The starting design was a 71-residue minibinder that laid two strands and a helix against 6-carboxy-5,6,7,8-tetrahydropterin synthase from Actinomycetes. All structures and binding outcomes here were computed, and none came from an experiment.

Target sequence: MLTILQVGRGEFGFSAAHAGLHDGEFEPLHGHTFQVTLRLFGEPGFDGMLIDFSKVKSALREAIAPLRRRTLIPGLAQQARITSENDTVSIATSGKAYVLPADDVVVLPLANTTTEAIAGYLLEQVLPHLQGECLTTAELEVSEAPDTSVTARVDVN

Starting binder: GVLVPFPLPGDRSNLLSVDPDDINNVRVNISGVRAAIKEFKEEGIPEKDIKKAEEFLKKLEELEKELEAKQ

Computed backbone of the complex, before any changes:
Amino acid sequence: MLTILQVGRGEFGFSAAHAGLHDGEFEPLHGHTFQVTLRLFGEPGFDGMLIDFSKVKSALREAIAPLRRRTLIPGLAQQARITSENDTVSIATSGKAYVLPADDVVVLPLANTTTEAIAGYLLEQVLPHLQGECLTTAELEVSEAPDTSVTARVDVN
Amino acid sequence: GVLVPFPLPGDRSNLLSVDPDDINNVRVNISGVRAAIKEFKEEGIPEKDIKKAEEFLKKLEELEKELEAKQ
């Protein structure tokens, strides 16, 4: 029987700052407490297990940890220039610039730091830990506000 | 992780955070760089700039193989 294992919210929230790129310019830098939910689909094995909960929780904690209390920087954004000097990281477009302590940022392999891109990033970070014959689909949901969310989905086979 | 310059079109570069001891971080960087190269090709970016990004990708793929051998 198809079964859904869900881990999320509670301890899997994280606060981070970001500015999305729109038409080559950053929106104002701002923060969210993002809420993360991971859903795993499949048919349990003969032992009645889909996957160990502690393994799933550990994978999700590890994926979130580098983002927690950081400013998320889109390293692959062509419209932005991201450089480092001394202990700072500079990020600029034609219209504005930020200079931040290097320890306060994380530079991600993303073209933008939208909720959609964050959901995809986190899903990719957890997938290697979720290998198993019983799983067919994984979904990772990120919510930046109570009334909205984005879900990234992938087939696990 | 280590801040590494990724070549962008037009003799520019942006920093990426790469952890050479974390295979999952290396793999997300590979995925992101592959997507960027696909976008460069669709935008008609000159081949010489695409080759620089492809060389960067190859170095990440070599690093992934080295980390796999340690597992």
């Amino acid at each position: 029987m198809l079964t859904i294992l869900q881990v999320g919210r509670g301890e899997f929230g994280f606060s981070a700052a970001h500015a999305g790129l729109h038409d080559g310019e950053f929106e104002p830098l701002h923060g969210h407490t993002f809420q993360v939910t991971l859903r795993l689909f499949g048919e349990p094995g003969f032992d009645g297990m889909l996957i160990d909960f502690s393994k799933v929780k550990s994978a999700l904690r590890e994926a979130i940890a580098p983002l927690r209390r950081r400013t998320l920087i889109p390293g692959l954004a062509q419209q932005a220039r991201i450089t480092s000097e001394n202990d700072t990281v500079s990020i600029a477009t034609s219209g504005k610039a930020y200079v931040l302590p290097a320890d306060d940022v994380v530079v991600l392999p993303l073209a933008n730091t939208t909720t959609e891109a964050i959901a995809g990033y986190l899903l990719e970070q957890v997938l290697p830990h979720l290998q198993g014959e019983c799983l067919t689909t994984a979904e990772l949901e990120v919510s930046e506000a109570p009334d909205t969310s984005v879900t990234a989905r992938v087939d696990v086979n | 992780g280590v801040l590494v310059p990724f070549p962008l079109p037009g003799d520019r570069s942006n920093l990426l955070s790469v952890d050479p001891d974390d295979i999952n971080n290396v793999r997300v960087n590979i995925s992101g760089v592959r997507a960027a190269i696909k976008e460069f090709k669709e935008e008609g970016i000159p081949e010489k700039d695409i080759k620089k990004a492809e060389e960067f990708l190859k170095k990440l793929e070599e690093l992934e193989k080295e980390l796999e051998a340690k597992q």

The binder's second strand ran beside target Ile82, with binder Asn14 hydrogen bonding to the backbone there and in the preceding loop. The first strand covered that loop's Leu76 and Gln78, while the binder's helix met the target helix spanning Tyr121 to His129. All substitutions below were in the binder.

## Variant 1

Phe6→Trp, Asn24→Glu and Val33→Ile gave a large predicted loss against the starting design. Binder Phe6 had rested on target Leu76, and binder Asn24 had hydrogen bonded to target His129. The variant could not be placed reliably, so its new contacts were unknown.

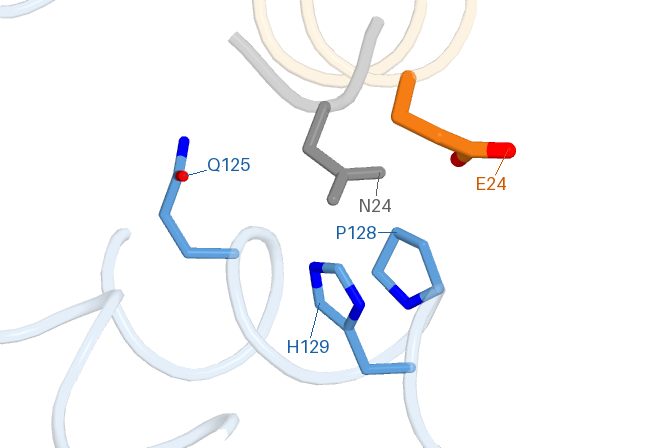
Asn24→Glu near target Gln125, Pro128 and His129, with the old side chain gray, the new one orange and target residues blue. Dashes in these pictures mark polar contacts in a single prediction; the text counts only contacts that most of the models share.

## Variant 2

Combining Phe6→Leu, Asn25→Tyr and Glu43→Pro brought a large predicted loss and no dependable pose. Binder Glu43 had hydrogen bonded to target Gln78 from the helix. Proline cannot make that bond and tends to disrupt helices, which may have contributed.

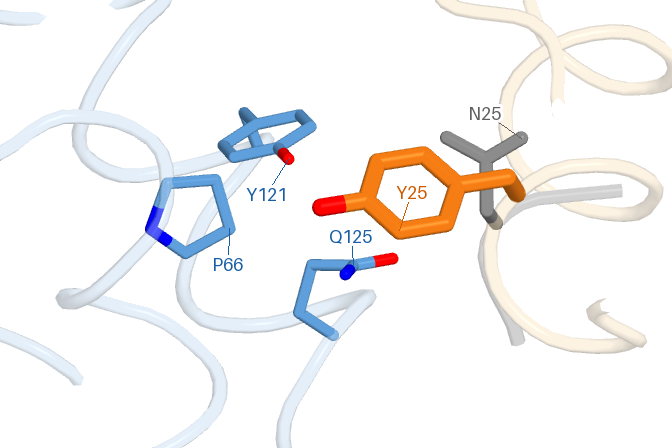
Asn25→Tyr overlaid on the starting pose, near target Tyr121 and Gln125.

## Variant 3

Leu15→Phe, Asn25→Gln and Gly32→Asp produced a steep predicted loss. Binder Leu15 had fitted against target Ile82, Thr83 and Ser84, while binder Gly32 grazed target Leu76 and Pro109. Added bulk or charge may have suited these spots poorly, though the new pose was uncertain.

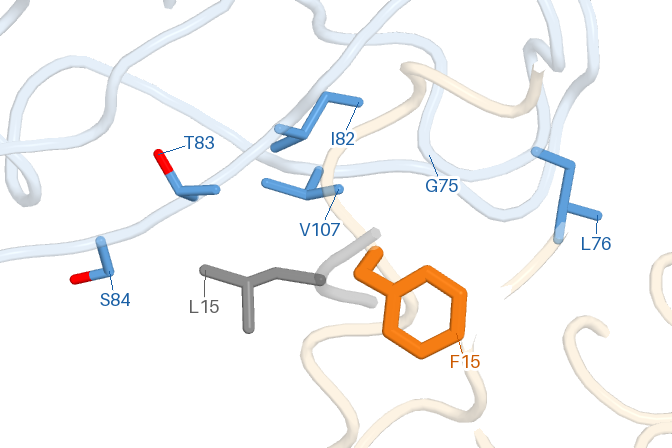
Leu15→Phe overlaid on the starting pose, near target Ile82, Thr83 and Ser84.

## Variant 4

With Asn14→Lys, Ser17→Trp and Asn29→Tyr, the predicted loss was large and the placement unresolved. Binder Asn14 had bonded to the backbone of target Gly75, Ala77, Ala80 and Ile82. Its short amide both donates and accepts hydrogen bonds, a role lysine probably could not fill.

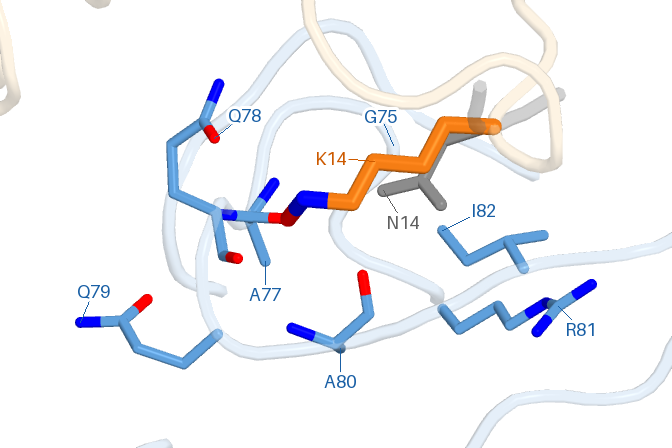
Asn14→Lys beside target Gly75, Ala77, Ala80 and Ile82.

## Variant 5

Leu3→Phe, Leu16→Val and Ser17→Ala led to a large predicted loss. The phenylalanine made fuller contact with target Ser84, Val89 and Val107. However, the shorter valine lost target Leu76, the alanine only brushed target Val107, and binder Ser31 lost its hydrogen bond to target Glu124. Looser second-strand packing may have outweighed the added contact.

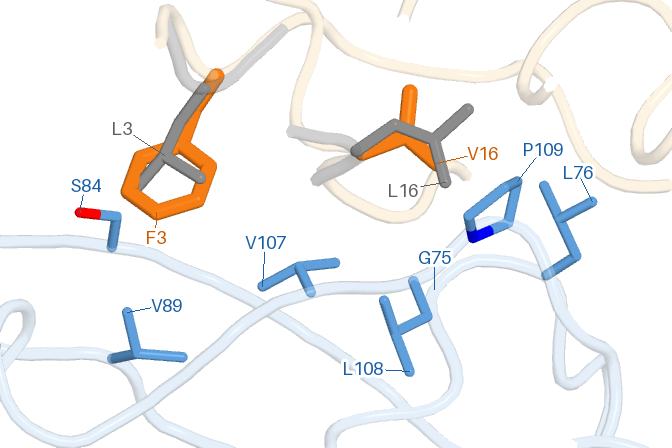
Leu16→Val and Leu3→Phe among target Leu76, Ser84, Val89 and Val107.

## Variant 6

Pro9→Gln, Ser17→Leu and Asn29→Leu resulted in a heavy predicted loss, with no trustworthy pose. Binder Ser17 and Asn29 had touched target Val107 and Pro109, respectively. Leucine suits such nonpolar partners chemically, so its shape, or removal of the stiff loop proline, may have mattered more.

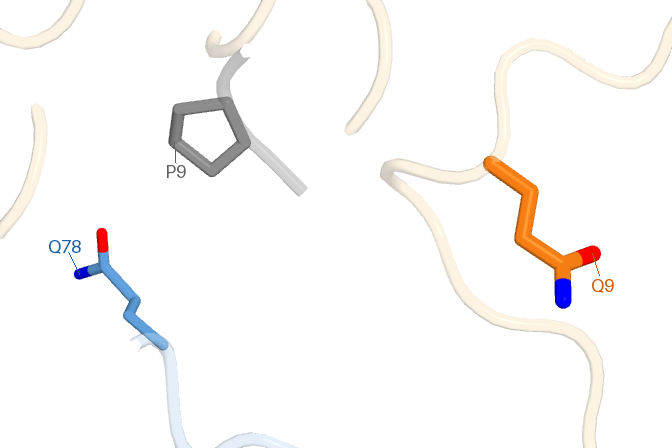
Pro9→Gln overlaid on the starting pose, near target Gln78.

## Variant 7

For Phe6→Tyr, Arg12→Tyr and Val28→Lys, a large loss was predicted. Binder Val28 had nestled against target Tyr121, Glu124 and Gln125, and binder Arg12 had bonded to the backbone of target Gln78. Either contact could have suffered, but no reliable pose showed which.

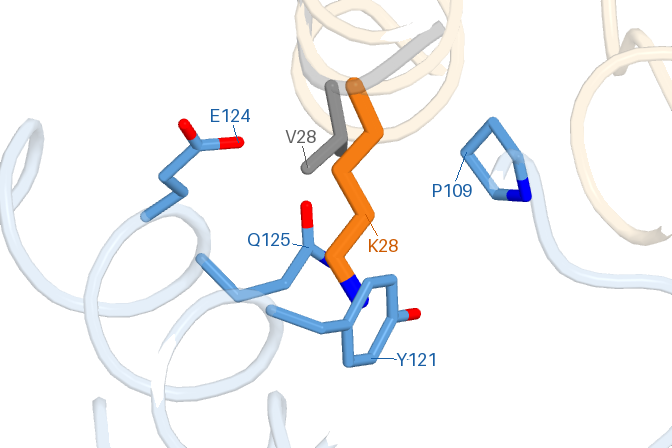
Val28→Lys overlaid on the starting pose, near target Tyr121, Glu124 and Gln125.

## Variant 8

Arg12→Ser, Leu16→Phe and Ala36→Leu caused a large predicted loss and left the docking uncertain. Binder Leu16 had lain against target Gly75 and Leu76, with binder Ala36 just reaching the latter. Enlarging both may have crowded that loop.

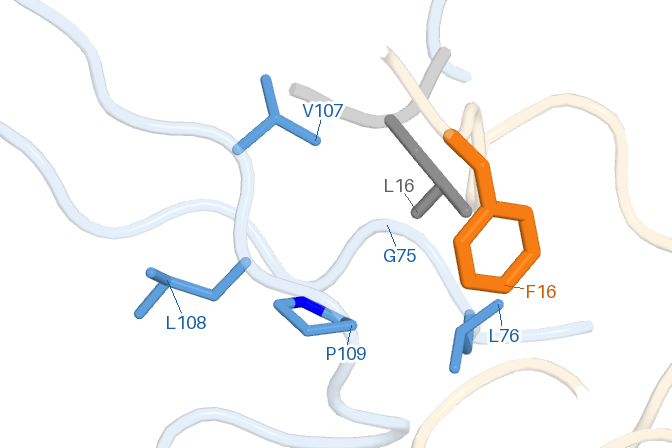
Leu16→Phe overlaid on the starting pose, near target Gly75 and Leu76.

## Variant 9

Together, Asn24→Ile, Val33→Arg and Glu43→Arg gave a sharp predicted loss, without a credible pose. Binder Val33 had skimmed target Leu76, a nonpolar neighbour that probably offered little to a long, charged arginine.

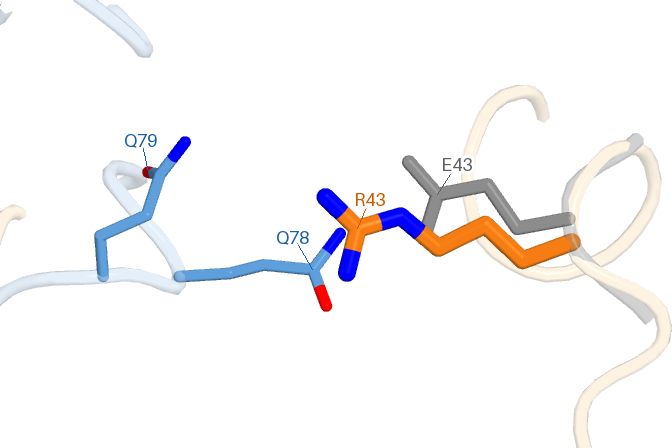
Glu43→Arg overlaid on the starting pose, near target Gln78 and Gln79.

## Variant 10

Leu3→Glu, Asn29→Gly and Val33→Gly yielded a large predicted loss and no settled placement. Binder Leu3 had lightly touched target Val89 and Val107, unlikely partners for a carboxylate. The flexible glycines may also have destabilized the helix.

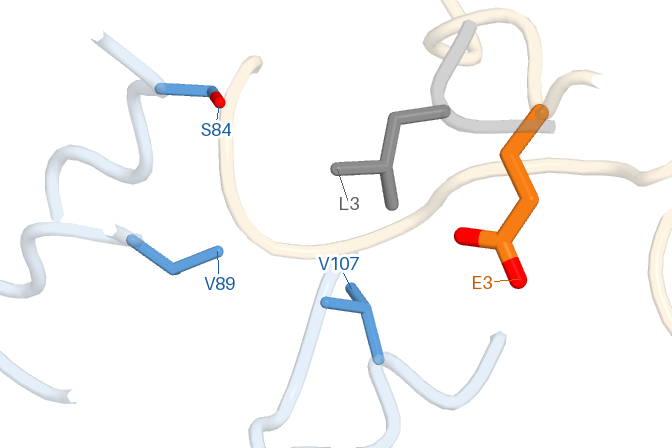
Leu3→Glu overlaid on the starting pose, near target Ser84, Val89 and Val107.

## Variant 11

After Ser17→Leu, Val28→Trp and Glu43→Thr, the predicted loss was again large. Tryptophan may have been too big for the spot binder Val28 had occupied against the target helix, although the pose was too doubtful to tell.

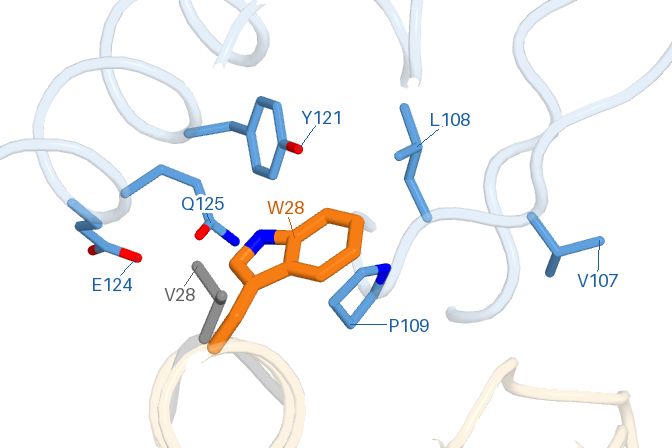
Val28→Trp beside target Pro109, Tyr121, Glu124 and Gln125.

## Variant 12

Leu3→Ser, Ser31→Glu and Glu43→Arg brought a large predicted loss, leaving the start as the best design so far. Binder Ser31 had hydrogen bonded to target Glu124, so glutamate there risked charge repulsion. No dependable pose was available to check this.

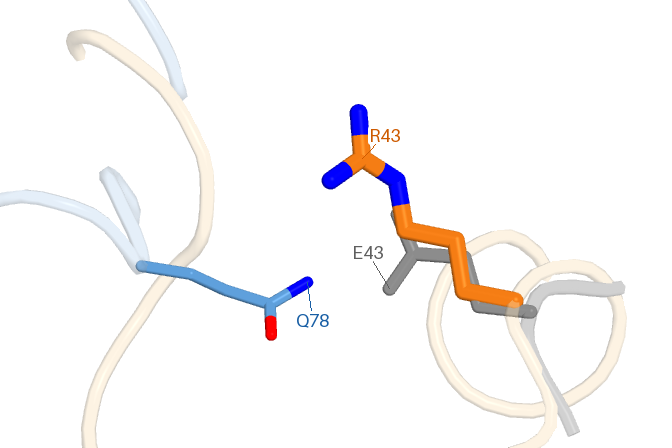
Glu43→Arg overlaid on the starting pose, near target Gln78.

## Variant 13

Asn24→Ile, Ser31→Asn and Ile45→Leu produced a predicted gain, making this the best design so far. Binder Ile24 traded a hydrogen bond to target His129 for packing across target Gln125, Pro128 and His129. Binder Asn31 only grazed target Glu124, loop position 45 stayed marginal, and binder Asn14 lost its bond to target Gly75. Broader packing may have helped, but no substitution was isolated.

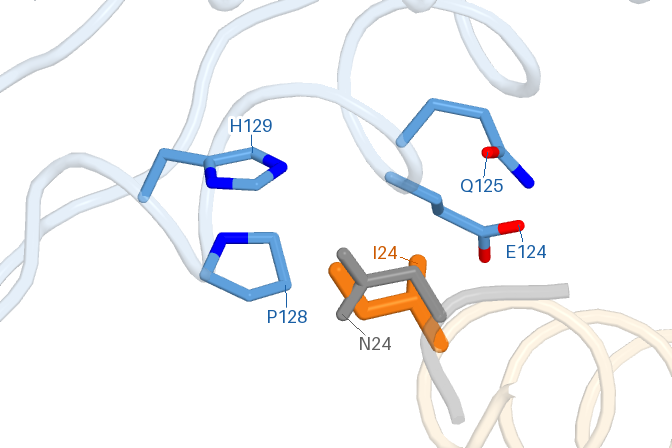
Asn24→Ile beside target Gln125, Pro128 and His129.

## Variant 14

Ile24→Asp, Glu39→Ser and Leu45→Ile left predicted binding essentially level with variant 13, which was retained. The aspartate hydrogen bonded to target His129 in place of the packing, and the other two residues lost faint contact with target Gln78. Binder Val28 shifted from target Glu124 to Gln125. Position 24 thus seemed to accept either polar or nonpolar contact.

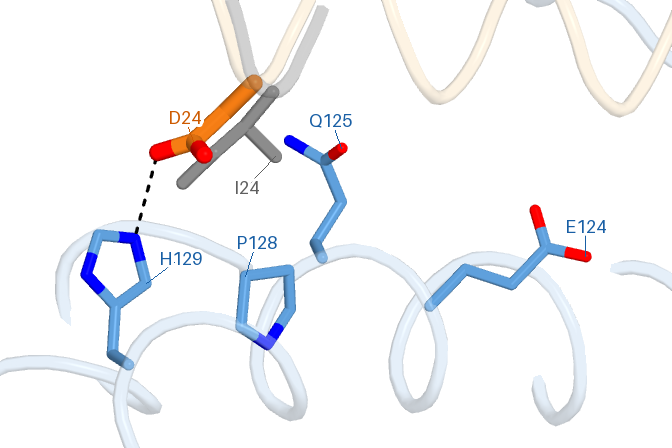
Ile24→Asp beside target Gln125, Pro128 and His129.

## Variant 15

Asn14→Gln, Ile24→Arg and Val26→Ile showed a large predicted loss against variant 13, with no reliable placement. Glutamine keeps the amide of binder Asn14, but its extra length may have spoiled the bonds to the target backbone. Arginine could also have disturbed the helix contact.

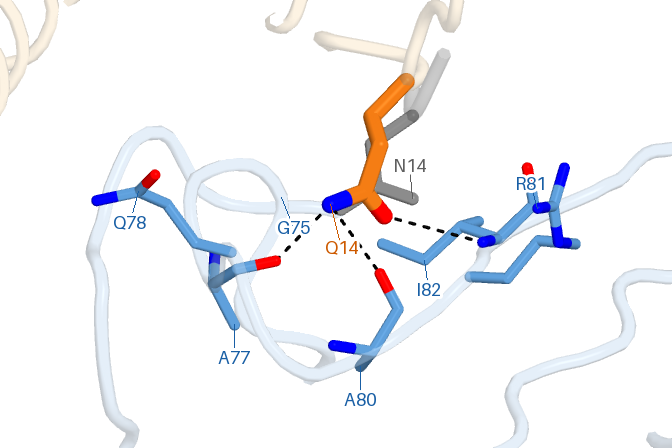
Asn14→Gln beside target Ala77, Ala80 and Ile82.

## Variant 16

Leu8→Tyr, Asn14→Phe and Glu43→Arg gave a predicted loss. The phenylalanine leaned on target Leu76 but gave up the bonds to the backbone of target Ala77, Ala80 and Ile82, probably a poor exchange. The tyrosine made less contact with target Gln78 than leucine had, while the arginine kept a hydrogen bond to it.

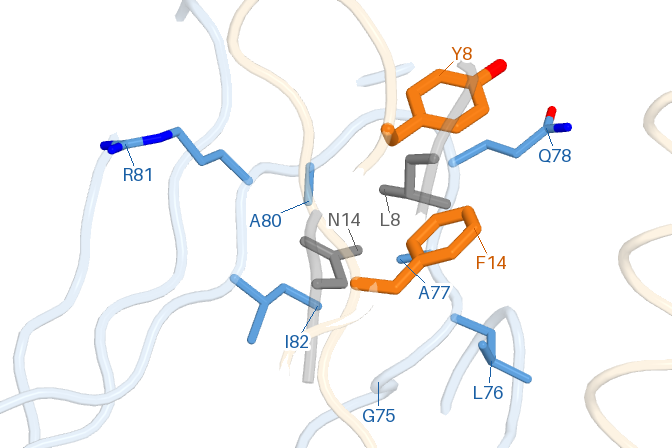
Asn14→Phe and Leu8→Tyr near target Leu76, Gln78 and Ile82.

## Variant 17

With Arg12→Asp, Leu15→Met and Asn31→Ser came a large predicted loss. The aspartate lost the bond to the backbone of target Gln78, and the methionine kept target Ile82 but not Thr83 or Ser84. The serine regained its bond to target Glu124 and binder Val28 picked up target Gln125, apparently too little to compensate.

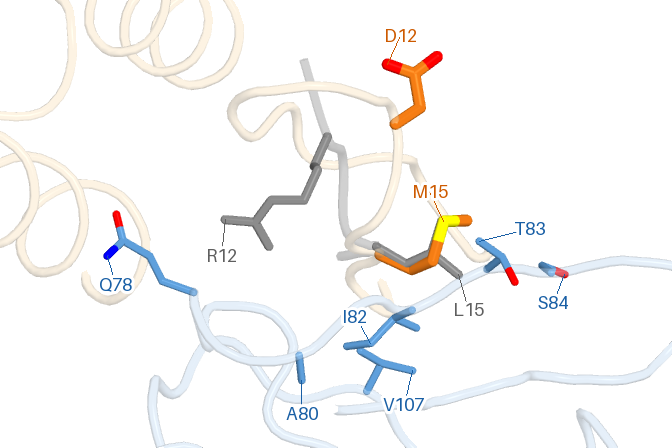
Leu15→Met and Arg12→Asp near target Gln78, Ile82, Thr83 and Ser84.

## Variant 18

Ser17→Thr, Asn29→Val and Leu45→Ile delivered a predicted gain over variant 13 and were kept. Binder position 17 went from brushing target Val107 to packing against target Val106 and Val107, with hydrogen bonds to the latter's backbone. Threonine favors strands and retains a hydroxyl, which may explain the fit.

Binder Val29 still met target Pro109, now with a nonpolar side chain, and binder Ile45 remained peripheral. Binder Asn14 and Leu15 regained bonds to the backbone of target Gly75 and Ile82, respectively, and binder Pro9 settled against target Gln78. The credit could not be assigned to one substitution.

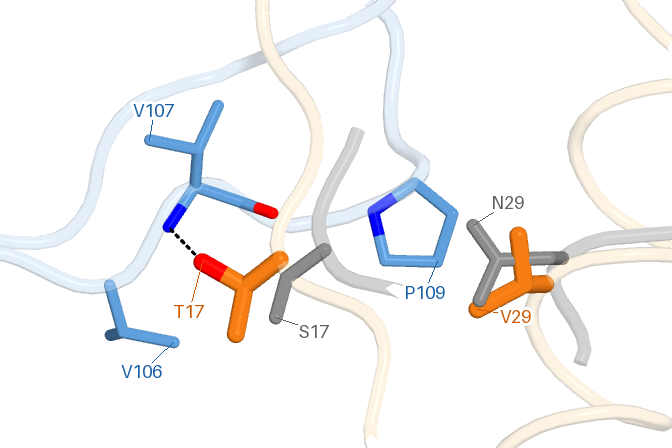
Ser17→Thr and Asn29→Val beside target Val106, Val107 and Pro109.

## What the predictions favored

Variant 18 was the best overall, a large predicted gain over the start. It carried Ser17→Thr, Asn24→Ile, Asn29→Val and Ser31→Asn.

Final binder: GVLVPFPLPGDRSNLLTVDPDDIINVRVVINGVRAAIKEFKEEGIPEKDIKKAEEFLKKLEELEKELEAKQ

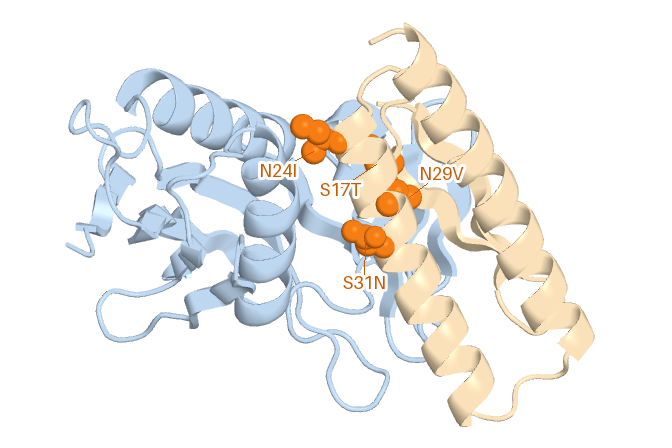
The final complex, with the target pale blue, the binder pale orange and side chains that differ from the start as orange spheres.

The predictions favored a binder strand that engaged the target's backbone, using Arg12, a short amide at 14 and a small, branched, hydroxyl-bearing residue at 17. Between them, leucines at 15 and 16 covered target Ile82 and Leu76. Binder Phe6 also lay on target Leu76, while binder Leu8, Pro9, Phe40 and Glu43 surrounded target Gln78.

On the binder's helix, the favored design had compact valines at 28 and 29, facing target Tyr121 and Pro109. Isoleucine or aspartate appeared acceptable at 24, and the hydrogen bond from 31 seemed dispensable.

The predictions argued against replacing binder Asn14, resizing the second strand's leucines, putting bulk or charge at 28, and adding proline or glycine to the helix. Because substitutions always came in groups, each of these preferences remained an inference.